Target, a GNAT-family acetyltransferase from Brevibacterium (possibly one domain of it): MAQSHFIVRMTQNDWSRVRAIRLASLKDAPAAFGGSYERESQVDEAKWRERVETATTFMCVKQGHDIGFATFAVRDGCADLGGTWVHPAHRGHGAVDALINAVFTEAQRAGYAEIRLRVFEENQRAIGAYLRLGFRMTGEIDRLPDGREALYMVHTFG

Starting design, a 66-residue minibinder: SSELVQDIKNMIRDRFEKFGAGAVGDIKLTLYDNMKDPEIRDDMEEALEALPELLEEHKAKEAAKQ

Predicted complex (target, then binder):
């Protein structure tokens, strides 16, 4: 079958869908993300609307279901690929590629020559996907208090 | 595929239902974003071509509620 998913840009009015997919990602892969399900489940509508306003969330939709997301943000003057997740049942069919390509397009539209991300060292599946999509390790490491290392990766456009 | 085009049209109908006719701009942006993917570009173009009809369908539905 041909591709059956597509990407939707979320607006402030989509805050509840963004909340739902983010919480699903934390439930599925709590070690892969810097947040916690318990903490983020307490975040109210006003704060979620603010998050959706200050960073752009792309949702991957298949047959009316939200199956994954990726986030574009600007941090310290740099384009940043933020939270990225695809539901396990839908992996391996191009959804993560579609999401990240939408983020690449947004970063280029905003005038950035490159985009950065941080990924925990133990998240080897995500690292493999990022390498496939043209990211490279910068060598910069952010060591967290719990002993985990967040590795910086960068993709240069063009 | 006709299944994907139908799913896109249903998304458009849902956004009109939830956000009204003012959703046209966001819908167009979504369609244009997806046209960068060659596997689904034709499907997105078909949905874009149908957008005026879907908007009129929504307006007729709203008028019938009066």

The site lay mainly on the target's N-terminal segment, including the strand from F6 to R9, with the Q63 loop and the helix bearing T105 and R109 nearby. The binder met it chiefly with its first two helices and the loop after them. All structures and binding outcomes described here were computed predictions, and none was measured. Each variant was compared with the template, the best design up to that point.

F19→D, in binder helix 1, came out ahead in the prediction. The phenylalanine had rested against target N13, whereas the aspartate hydrogen-bonded to it, and binder K18 gained a salt bridge to target D14. A polar partner apparently suited this polar loop, even though binder T30 lost its contact with target V8 and binder D33 its salt bridge to target R9. The variant became the template.

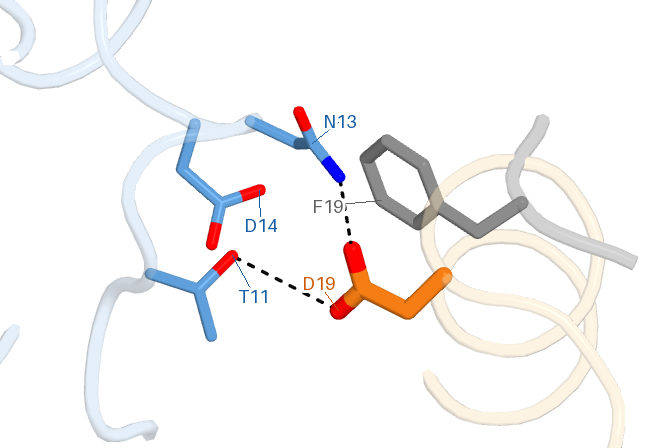
F19→D beside target T11, N13 and D14, with the old side chain gray, the new one orange and target residues blue. Each close-up shows one of several predicted models, with close polar atoms joined by dashes; the discussion ignores those that don't recur across predictions.

L4→F + L29→F was disfavored by the calculation. In helix 1, the new ring at position 4 extended the leucine's contact with target F6 to S4 and H5, while position 29 in helix 2 still lay against target R109. Binder D37 and I40, however, both lost hold of target Q3. The added bulk may have shifted that end of the interface, but neither substitution could be blamed alone.

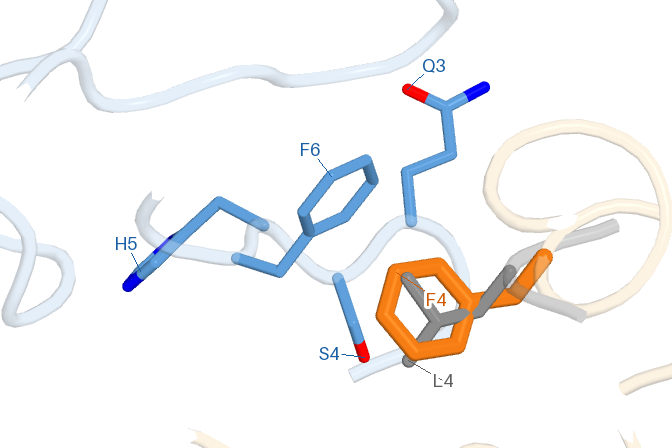
L4→F near target Q3, S4, H5 and F6.

With D7→R, predicted affinity was far lower. The helix 1 aspartate had touched target Q63 and hydrogen-bonded to its backbone. The variant could not be placed on the target with confidence, so the cause was uncertain, although a long, positive side chain would be a poor replacement for a short hydrogen-bond acceptor.

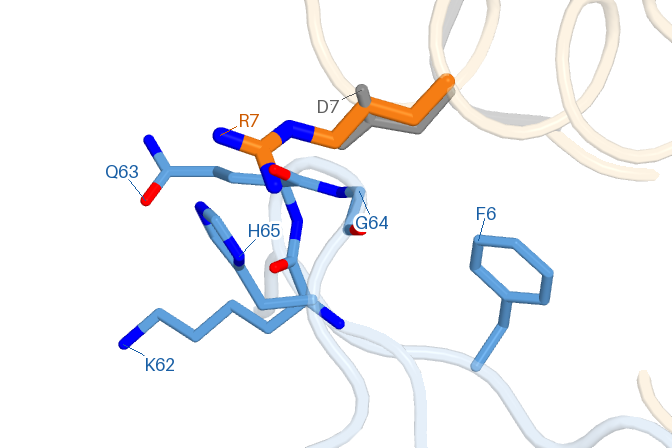
D7→R, laid onto the earlier design's pose, near target F6, K62, Q63 and G64.

M11→F + E53→A was superior by the score and was carried forward. In helix 1, methionine had reached only target F6, while phenylalanine covered both F6 and V8. Binder E3 also gained a hydrogen bond to target Q63, and binder L4 left target F6. Position 53, in helix 3, made no lasting target contact in either form. Fuller coverage of the strand's hydrophobic face was the likelier explanation, though the two substitutions were not separated.

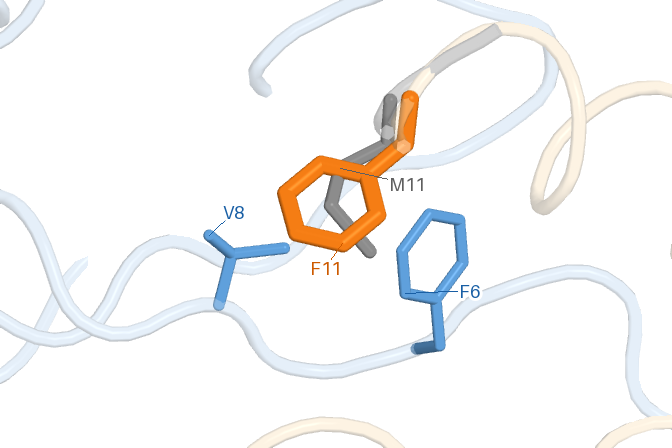
M11→F with target F6 and V8.

I40→V came out behind in the prediction. Both residues, in the loop after binder helix 2, lay against target Q3. The contacts therefore did not explain the decline, although valine offers one carbon fewer for packing.

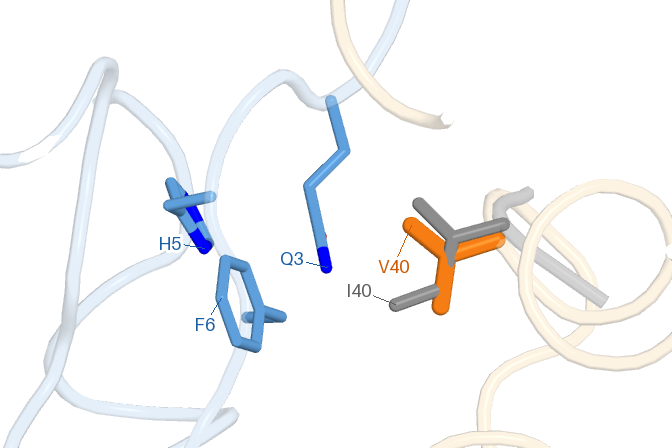
I40→V near target Q3, H5 and F6.

The calculation strongly disfavored D7→T. Threonine leaned on target F6 and gave up both the packing and the backbone hydrogen bond at target Q63. Binder L4 also lost target S4, and binder D37 and I40 lost target Q3. New contacts from binder K18 to the target N13 backbone and from binder N34 to target F6 evidently did not compensate.

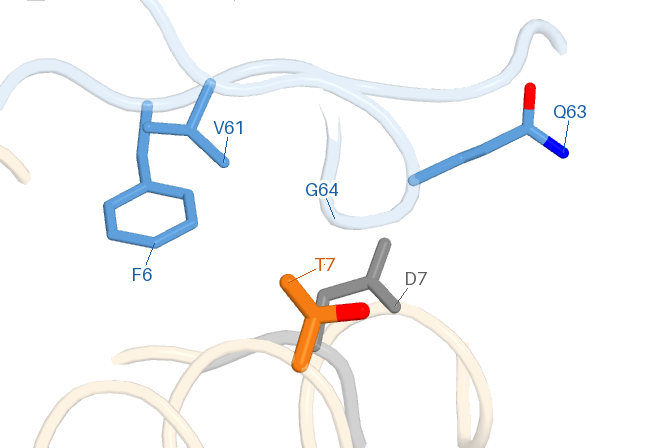
D7→T among target F6, V61, Q63 and G64.

F11→M + N34→F was far inferior by the score. The template's F11 had covered target F6 and V8, and its N34, in helix 2, had hydrogen-bonded to the backbone of target I7. No reliable binding mode emerged for the variant. Because earlier templates had accommodated methionine at 11, suspicion fell on the ring at 34, which cannot make that hydrogen bond, but it was not tested alone.

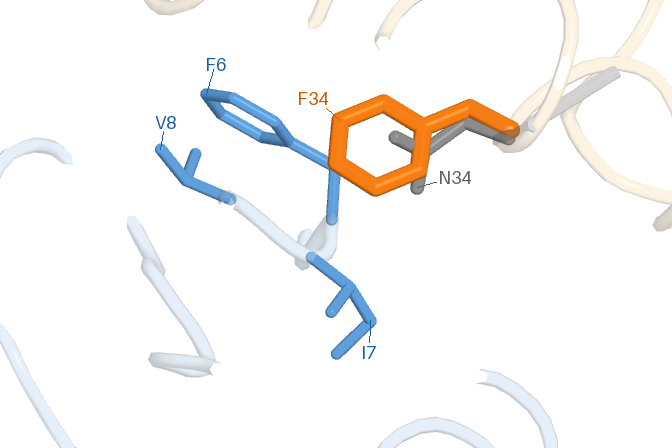
N34→F, laid onto the earlier design's pose, beside target F6, I7 and V8.

Predicted affinity was much lower for L29→W. The leucine had only grazed target R109, and the tryptophan found no consistent partner. So small a change in contacts did not account for so large a drop, though the bulky indole may have been hard to accommodate.

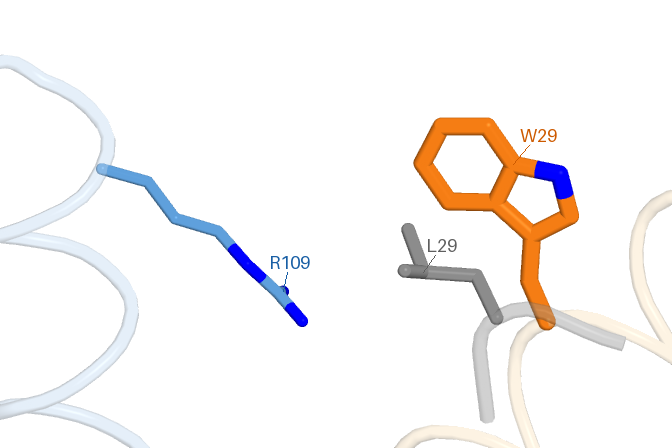
L29→W near target R109.

K36→Y, in helix 2, was disfavored by the calculation. It removed a positive charge from beside target R109 and placed a ring against target N101. Binder T30 gained a hydrogen bond to the backbone of target R9, and binder D33 a salt bridge to its side chain. Binder D7, however, lost both its contacts with target Q63, which may have outweighed these gains.

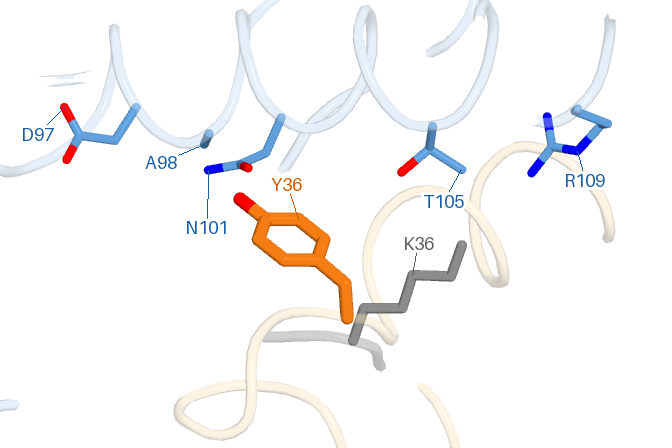
K36→Y with target D97, A98, N101, T105 and R109.

I8→V, in helix 1, gave a higher predicted affinity and produced the next template. Valine packed against target F6 as isoleucine had, and the only other change was that binder M44 no longer reached that ring. The smaller side chain may have fitted more comfortably, but the contacts offered no clear reason.

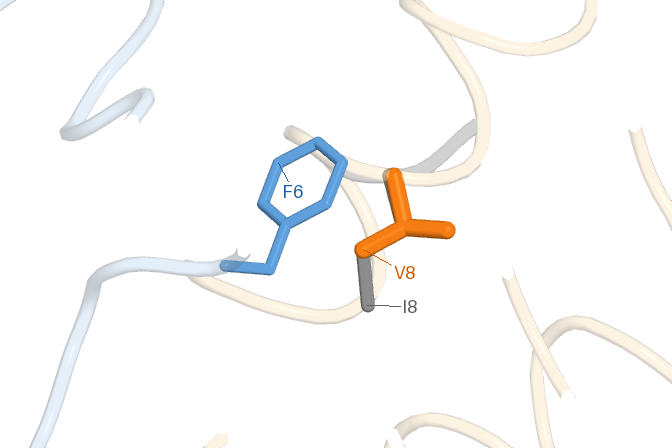
I8→V against target F6.

V8→T in the binder was inferior by the score. Threonine made only marginal contact with target F6, and binder L4 lost target S4, while binder N34 gained packing on target I7. Since threonine resembles valine in shape, the likely cost was exchanging a methyl for a hydroxyl beside an aromatic ring.

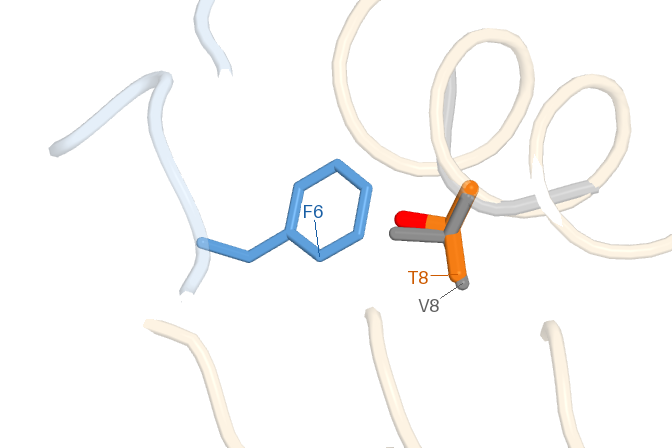
V8→T against target F6.

D42→E left the prediction essentially unchanged, and the template was kept. Neither residue at this helix 3 position made a persistent target contact, and the substitution preserved the charge.

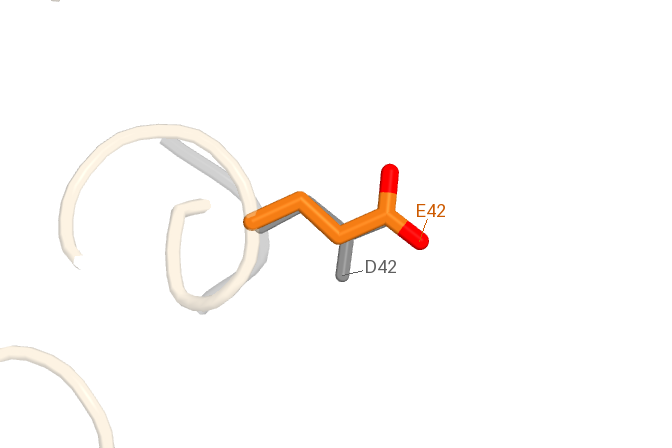
D42→E, with no target residue close enough to be drawn.

D7→S + R15→Y came out far behind in the prediction. Serine merely brushed target F6, Q63 and G64, without the backbone hydrogen bond. In helix 1, R15 had formed a salt bridge with target D14 and a hydrogen bond to the target R9 backbone, despite lying close to the like charge of target R17. Tyrosine replaced these with a hydrogen bond to target D14, and binder N34 gained contact with target F6. Either substitution could have caused the decline.

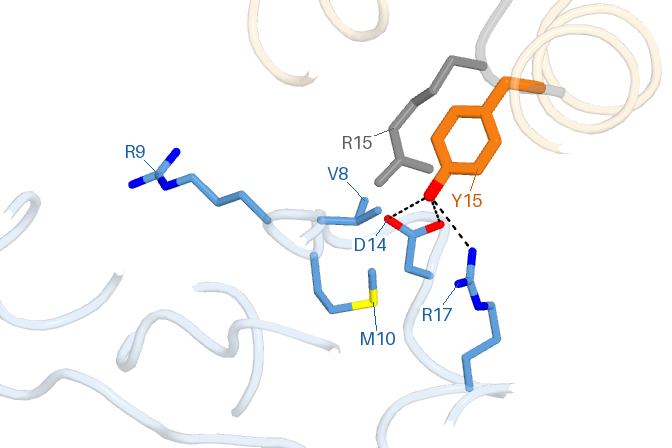
R15→Y near target V8, R9, M10, D14 and R17.

The calculation was about neutral toward L29→I, which was not retained. Isoleucine lost the leucine's faint contact with target R109, suggesting that this contact mattered little and that a side chain of similar size was sufficient.

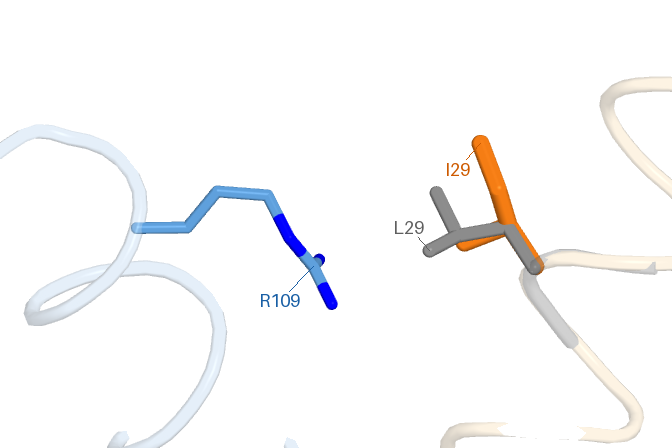
L29→I near target R109.

For K36→S, predicted affinity was roughly level with that of the template, which stayed in place. Serine removed the like charge near target R109 and lightly touched target T105. Binder L29, T30 and D33 all gained contacts with target R9, while binder L4 lost target S4. Binder D7 stopped packing on target Q63 but, unlike in the tyrosine variant, kept its hydrogen bond. Relieving the apparent repulsion had thus brought no net benefit with either residue.

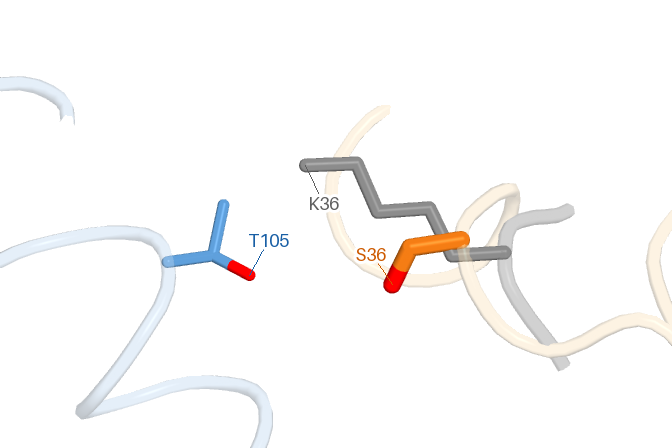
K36→S near target T105.

D7→L was heavily disfavored by the calculation. Leucine still packed against target Q63 but could not hydrogen-bond to its backbone. New packing of binder L29 on target R109 and binder N34 on target I7 did not make up the difference. Together with the other replacements at position 7, this suggested that the aspartate's polar interaction mattered more than filling the space.

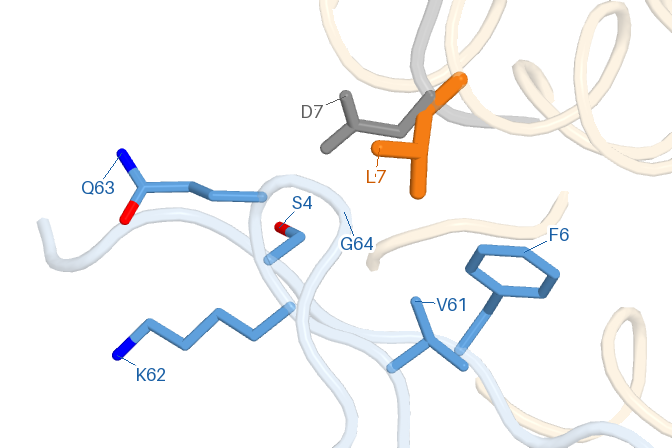
D7→L among target S4, F6, V61, K62, Q63 and G64.

The best design overall carried I8→V + M11→F + F19→D + E53→A. It had a confidently modelled interface and came out far ahead of the starting design in the prediction.

Final sequence: SSELVQDVKNFIRDRFEKDGAGAVGDIKLTLYDNMKDPEIRDDMEEALEALPALLEEHKAKEAAKQ

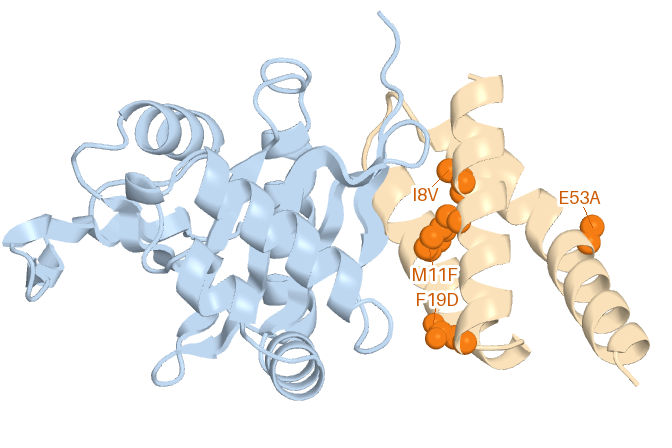
The final complex, with the target pale blue, the binder pale orange and side chains that differ from the start as orange spheres.

The predictions favored a compact hydrophobic contact surrounded by specific polar ones. At the center, target F6 and V8 were best covered by a small nonpolar valine at binder position 8 and, on the evidence of a paired substitution, a phenylalanine at 11. Aspartate was strongly preferred at binder position 7, where it bonded to the target Q63 backbone, and binder N34 supplied a further backbone hydrogen bond at target I7. Target N13 and D14 were matched by an aspartate at binder position 19 and the positive side chains of binder R15 and K18. Binder D33 paired with target R109, while binder D37 and I40 held target Q3, with isoleucine preferred to valine.

The calculation argued against replacing binder D7, putting a hydroxyl at position 8, or introducing tryptophan at 29 or tyrosine at 36. Aromatic rings at binder positions 4, 15 and 34 were also suspect, although each was tried only alongside another substitution. Isoleucine at 29, serine at 36 and glutamate at 42 were tolerated without predicted gain.